Researcher: The target is a putative Se/S carrier protein-like domain-containing protein from Clostridium, possibly just one domain of it: MEVCDDKYIMVIASNSQATYLYNELMKKGINVEFISTPAKISSGCSKSIIFNSKDTKEIVLEVKNIKIKIDGIYNMVKNDKDYNYIKI

The starting binder is a nanobody: QVQLAESGGGLVQPGGSLRLSCSASGGFLFIEVVGWYRQAPGKQRELVASINLFNGDKTNYADSVKGRFTISRDNVEKRVYLEMNNLKPEDTAVYYCNAKLLYNEYWGQGTQVTVSS

Predicted complex (target, then binder):
């Protein structure tokens, strides 16, 4: 049985870099969710993107190309009512 | 967490060959650089070979192994290999797989390679 597409959340250190990354990904047709970083991960004002595993390489390459500093990447694991986050 | 596992070590005669394998338990797509390091008793751990998975699989080798060792990757099996040919007694060491991500670094437990008659 093939593993279903996993979801990941990338926490970006700078809010302006997060917005820039989001816009660049949308220009390339890569659909991600742009959200405030969940409190379970950080109580700060940082921004995150949620993405599907199929887009991982393109997103990581973009982060590297534009030299975005990230604070971490987490696997999103659905439980009954919420998500748990497992750091990669 | 990324967990790395090495395999393929063992005892081999001089001039022989071994292939080491490094596998990752998740997170393979986030790994930028995989390196093979080795440490002989009483010596410091040294880089043997590395491959940059984000830069066209660009490789780097220590001078002592150039032409004898080859690092490569298999995306289907999510493995990185170190093919070691024409092995010499001075290649005897514990070999470690290392994975560098954008923000983290992980090490395997190591596999022993012994080159002796």

How does it sit?

Modeller: Numbering each chain sequentially, binder F30 in CDR1 nestles among target Y8, F51, T56, V60, I73 and I88. Nearby, binder L29 rests against target T56, and binder E32 forms a salt bridge with target K64. In CDR2, F54 covers the target's helical V60 and L61. In CDR3, L102 meets target V60 and I70, while Y103 hydrogen-bonds to the backbone of target I73 and I88. All structures and binding outcomes here are computed, not measured.

Researcher: Every swap is in the binder, and each mutant is compared with the incumbent, the best design so far. Is F30V with E32W an upgrade or a downgrade?

Modeller: A large predicted downgrade. The mutant has no reliable placement, so its contacts are unknown. Valine probably underfills the hydrophobic site that held F30, and tryptophan cannot form the salt bridge to target K64. Either swap could be responsible.

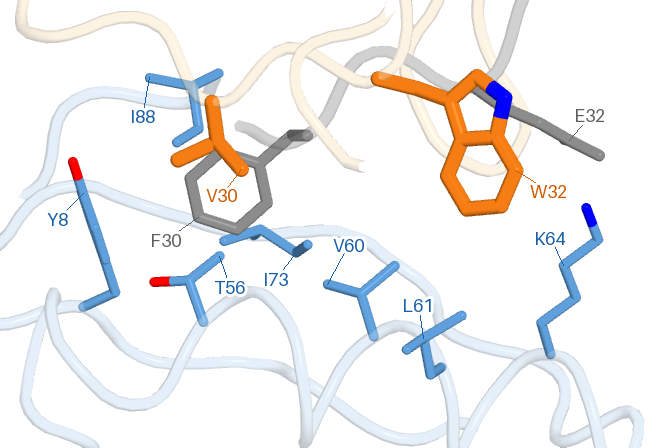
F30V and E32W near target Y8, V60, K64 and I73, with old side chains gray, new ones orange and target residues blue. Dashes in these pictures mark polar contacts in a single prediction; the discussion ignores those that don't recur across predictions.

Researcher: Is L29T with F54L likely to hurt the interaction?

Modeller: Yes, it is predicted to hurt. Binder T29 still meets target T56, and binder L54 still meets target V60 and L61. With the partners unchanged, the contacts don't explain the loss, though both smaller side chains may bury less nonpolar surface.

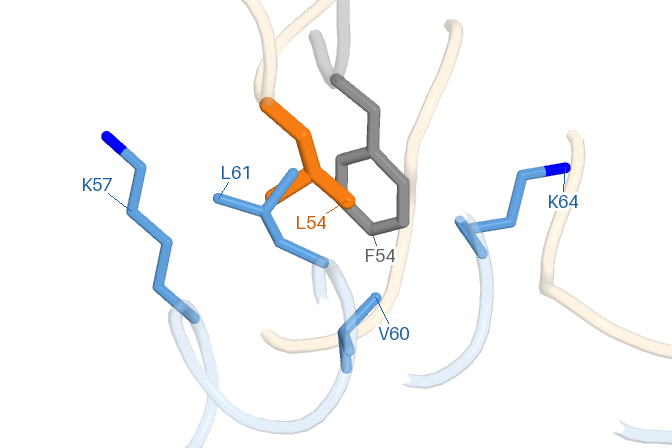
F54L beside target K57, V60 and L61.

Researcher: Should F30Y with L102F keep, gain or lose binding?

Modeller: It is expected to lose a great deal, and no dependable arrangement emerges. Tyrosine adds a hydroxyl where binder F30 lay in largely nonpolar surroundings, which could be costly to bury. Phenylalanine also adds bulk by target V60 and I70, so this mutant alone can't separate them.

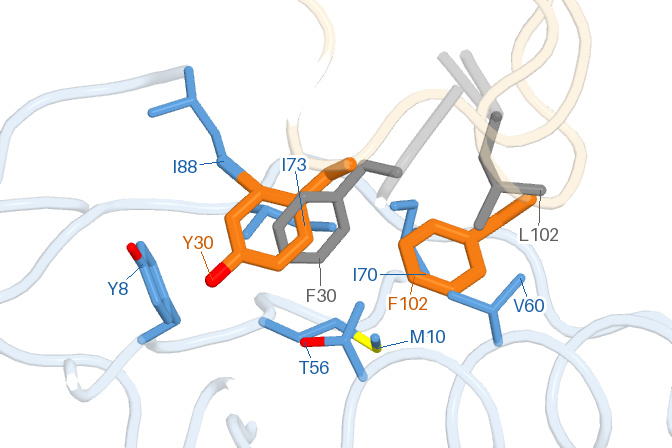
F30Y and L102F among target Y8, V60, I70 and I73.

Researcher: Characterise the outcome of L102F with Y103L.

Modeller: Predicted binding is about unchanged, so the incumbent stays. Binder F102 keeps target V60 and trades I70 for V63 and I73. Binder L103 makes no lasting contact, giving up the tyrosine's backbone hydrogen bonds. The swaps may offset each other. Since F102 is tolerated here, F30Y becomes the likelier culprit in the previous mutant.

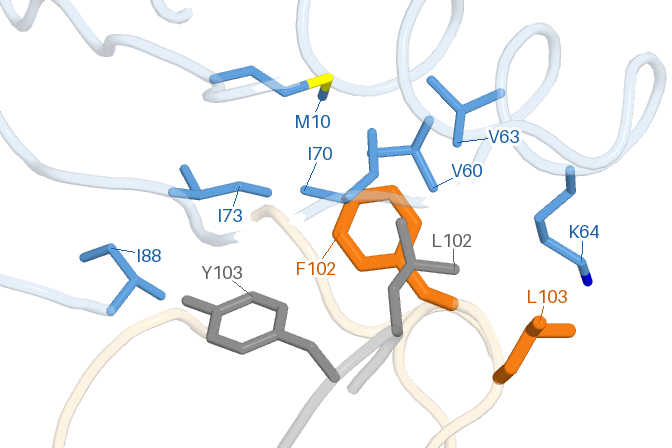
L102F and Y103L near target V60, V63, I70 and I73.

Researcher: Does L102S with Y106S do anything to binding?

Modeller: Not really, it is modelled as neutral, and neither swap is kept. Binder S102 loses target V60 and only grazes I70, while binder position 106 loses a faint contact with target I88. Apparently these CDR3 contacts contribute little in this design.

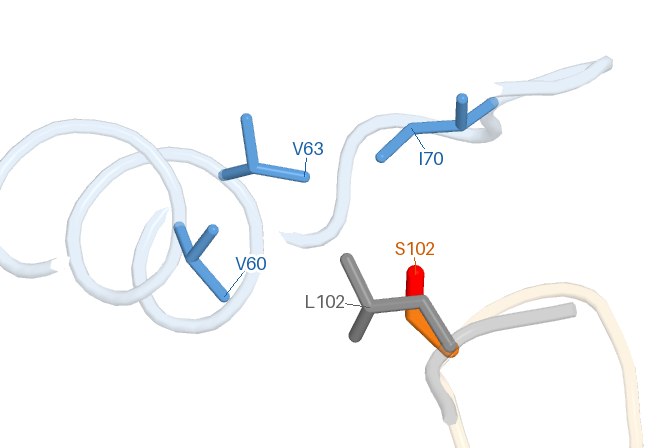
L102S near target V60, V63 and I70.

Researcher: Is L29S with L102D an upgrade or a downgrade?

Modeller: A steep downgrade in the prediction, with no trustworthy docking. Serine removes the leucine that lay against target T56, and aspartate brings a charge to where binder L102 met target V60 and I70. Desolvating a carboxylate there could cost much more than accommodating the neutral serine did, though L29S may contribute too.

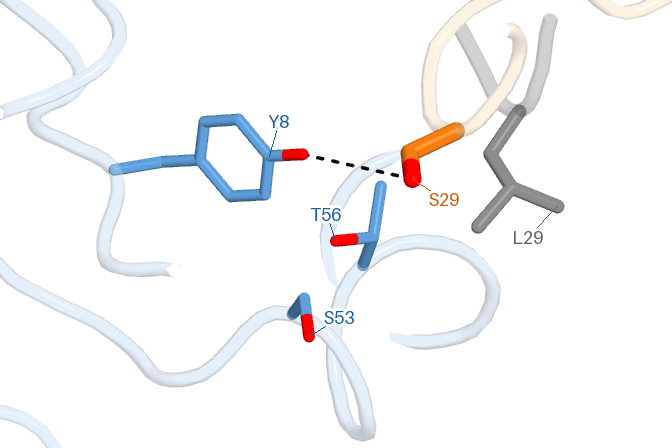
L29S beside target Y8, S53 and T56.

Researcher: Is N55S with Y103N likely to hurt?

Modeller: No, it is predicted to help, and this mutant becomes the incumbent. The contacts don't show why. Binder position 55 in CDR2 has no stable target contact before or after. Binder N103 gives up the tyrosine's contacts around target I73 and merely brushes K64, and binder E32 no longer lies snugly against that lysine. An indirect effect on loop shape is possible.

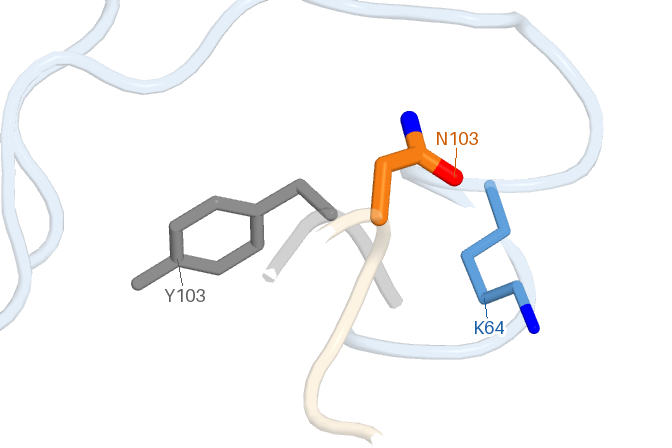
Y103N near target K64, with the old binder superimposed on the new pose.

Researcher: Should L29Y with F54W keep, gain or lose binding?

Modeller: It is expected to lose heavily, and its position on the target is unresolved. In the incumbent, binder L29 only skims target Y8, S53 and T56. Binder F54 fits against target K57, V60 and L61, with its backbone hydrogen-bonded to K57. Either larger ring might disturb that fit.

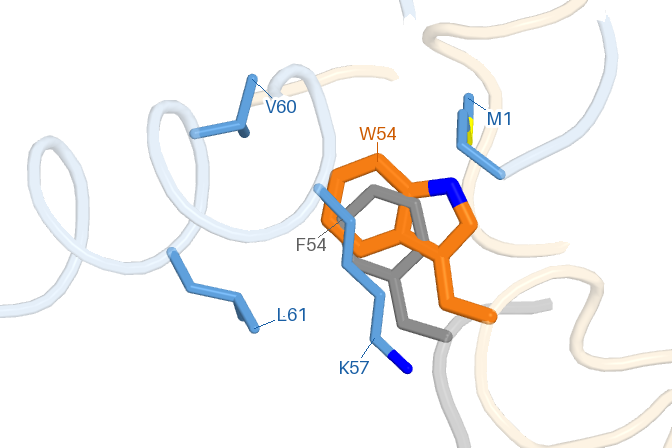
F54W beside target K57, V60 and L61.

Researcher: Characterise G26F with L102W.

Modeller: Badly impaired binding is predicted, despite new contacts. Binder G26 in CDR1 hardly reached target I88, whereas F26 lies against I86 and I88. Binder W102 keeps target V60 and exchanges V63 for M10 and I73, and binder L29 settles against target Y8. None of that explains the loss. Replacing a flexible glycine or accommodating an indole might strain the loops.

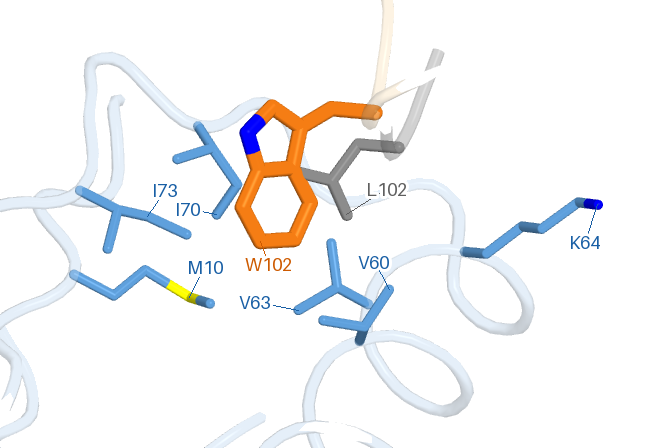
L102W among target M10, V60, V63 and I73.

Researcher: Does F54P with L102A do anything to binding?

Modeller: Yes, it sharply weakens predicted binding, leaving no credible placement. Proline removes binder F54's ring from the target helix, restricts the CDR2 backbone and has no amide hydrogen to donate. Alanine shortens the side chain that reached target V60 and V63. Since serine was tolerated at 102 earlier, I suspect the proline more.

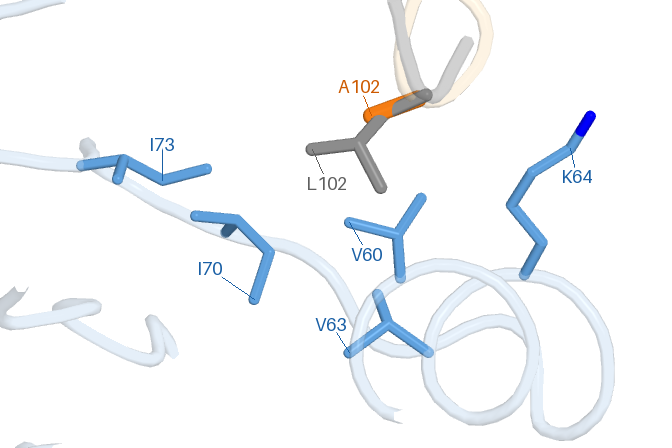
L102A near target V60, V63 and I73, with the mutant superimposed on the earlier design's pose.

Researcher: Is F30V with L102Q an upgrade or a downgrade?

Modeller: A major predicted downgrade, again without a dependable binding mode. Glutamine puts a polar amide where binder L102 met target V60 and V63. Valine removes the ring that spanned the site from target Y8 to I73. Both F30V mutants fare badly, which suggests the ring matters, although neither isolates it.

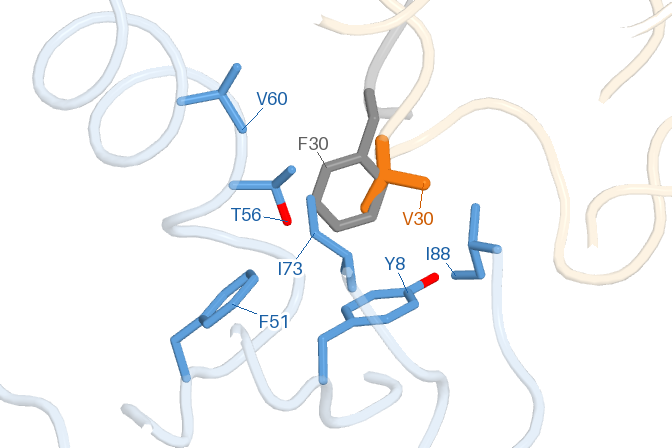
F30V among target Y8, F51, V60 and I73.

Researcher: Is V33I with N103Y likely to hurt?

Modeller: No, the prediction improves, and both swaps enter the incumbent. Binder position 33 in CDR1 stays out of steady contact. Where N103 only brushed target K64, the restored tyrosine lies against it and hydrogen-bonds to the backbone of target V63 and I68, a different site from the one it started in. Binder L102 moves from target V63 to I73. Tyrosine plausibly suits this helix end, with a ring for lysine's aliphatic stem and a hydroxyl for exposed backbone, but I33 may help indirectly.

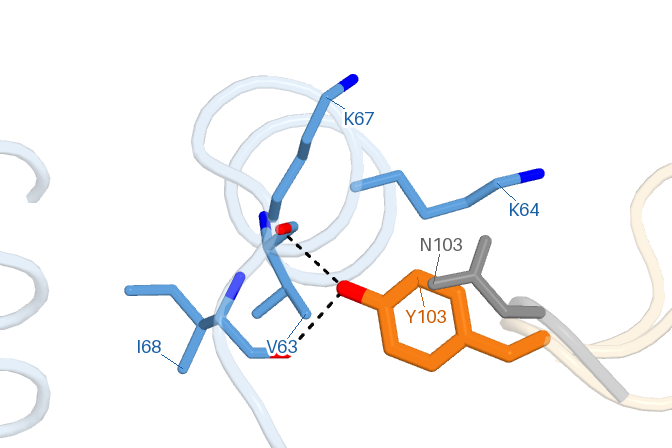
N103Y beside target V63, K64, K67 and I68.

Researcher: Should V34M with F54W keep, gain or lose binding?

Modeller: A large loss is expected. Binder position 34 in CDR1 has no lasting target contact either way. Binder W54 keeps target V60 and L61 but loses K57, including the backbone hydrogen bond. Binder L102 slides from target I73 to V63 and K64, and binder Y103 lets go of V63 and K64. A new backbone bond between binder Q1 and target K87 apparently doesn't compensate. Both F54W mutants do poorly, so tryptophan may be too bulky here.

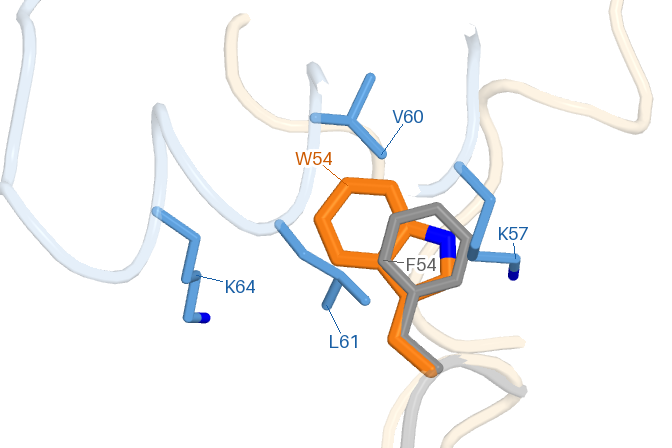
F54W near target K57, V60 and L61, with the old binder superimposed on the new pose.

Researcher: Characterise F28Y with S55N.

Modeller: Predicted binding is severely impaired. Neither binder position steadily touches the target, before or after. Yet binder F54 loses its hold on target K57, and binder L102 shifts from target I73 to V63. Binder Q1 gains a backbone bond to target K87, and binder E32 settles against target K64. Serine 55 appeared in an improved mutant and is removed in this one, so it may support the neighbouring F54, though F28Y could also matter.

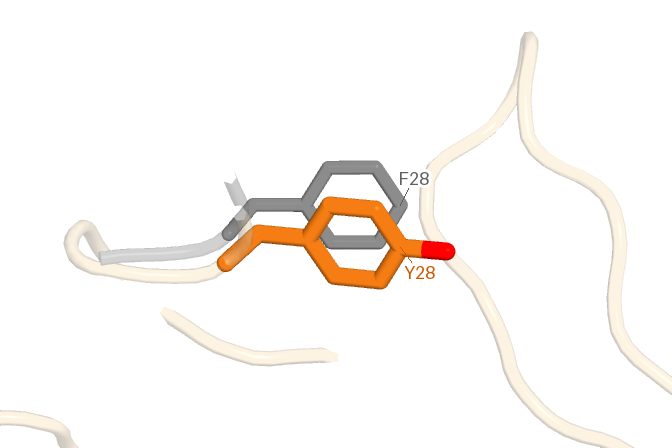
F28Y, with no target residue close enough to be drawn.

Researcher: Does L29D with L101F do anything to binding?

Modeller: Yes, it strengthens predicted binding, and the mutant takes over as incumbent. Binder D29 keeps the leucine's contact with target T56 and now also lies against Y8 and hydrogen-bonds to it. In CDR3, L101 had no stable contact, whereas F101 reaches target I73 and I88. A carboxylate suits a tyrosine hydroxyl, and a phenyl ring suits isoleucines, so either or both may drive the gain.

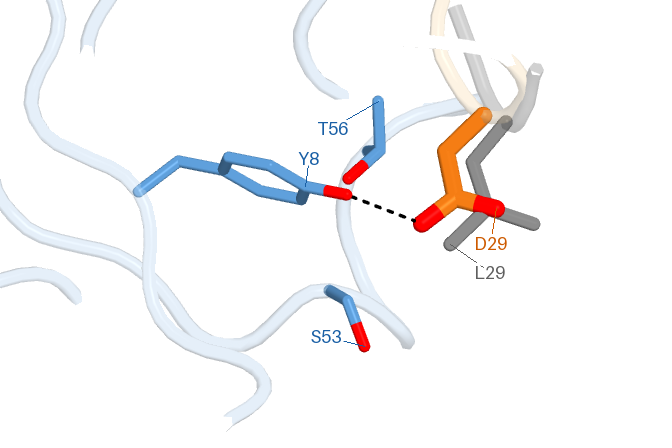
L29D beside target Y8, S53 and T56.

Researcher: Is D29Y with L102P an upgrade or a downgrade?

Modeller: A large predicted downgrade, and the binder shifts on the target. Binder Y29 reaches target C4, D6, Y8 and S53, with hydrogen bonds involving V3 and Y8, but leaves T56. Binder P102 keeps target V60 and loses I73. Binder V2 and G27 find new contacts, while F54 loses target L61, F101 loses I73, and Y103 loses its bond to V63. The tyrosine may pull the binder out of register, or the proline may distort CDR3.

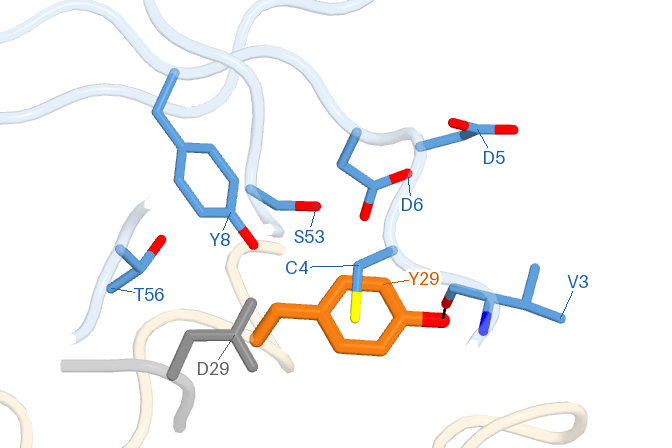
D29Y near target V3, C4, D6, Y8 and S53.

Researcher: Which design comes out best overall?

Modeller: The incumbent carrying L29D, V33I, N55S and L101F, with tyrosine back at 103. It is predicted to bind far better than the start, through a confidently modelled interface: QVQLAESGGGLVQPGGSLRLSCSASGGFDFIEIVGWYRQAPGKQRELVASINLFSGDKTNYADSVKGRFTISRDNVEKRVYLEMNNLKPEDTAVYYCNAKFLYNEYWGQGTQVTVSS

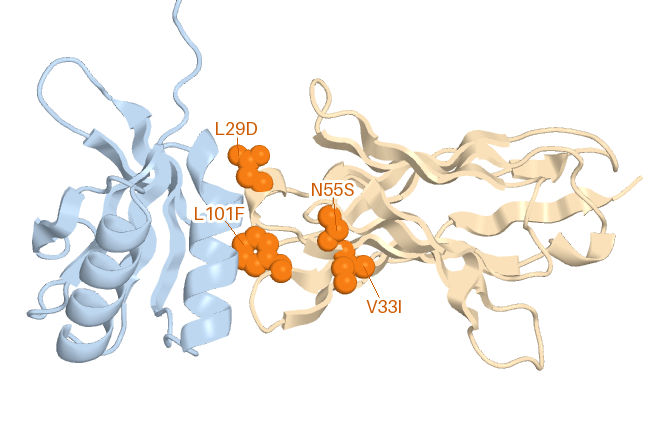
The whole final complex, with the target pale blue, the binder pale orange and side chains that differ from the start as orange spheres.

Researcher: What does this target want from a binder?

Modeller: Every swap came paired, so preferences at single positions are inferences. The predictions favor phenylalanine at binder 30, among target Y8, F51, T56, V60 and I73, and at binder 54, against target K57, V60 and L61. Every mutant replacing either one does worse.

They also favor nonpolar cover for target I73, from binder F101, which reaches I88 too, and L102, which reaches V60. Around that core, they favor binder D29 bonding to target Y8, E32 pairing with target K64, and Y103 bonding to the backbone of target V63 and I68. Binder S55 and I33 are worth keeping, though neither makes steady contact.

Binder position 102 tolerates phenylalanine or serine in an early design, but its other replacements all appear in much poorer mutants. The predictions discourage tyrosine at binder 29 or 30, valine at 30, tryptophan or proline at 54 or 102, and a negative charge at 102. Extra contacts at the rim bring no predicted benefit when the hold on the target's helix and I73 loosens.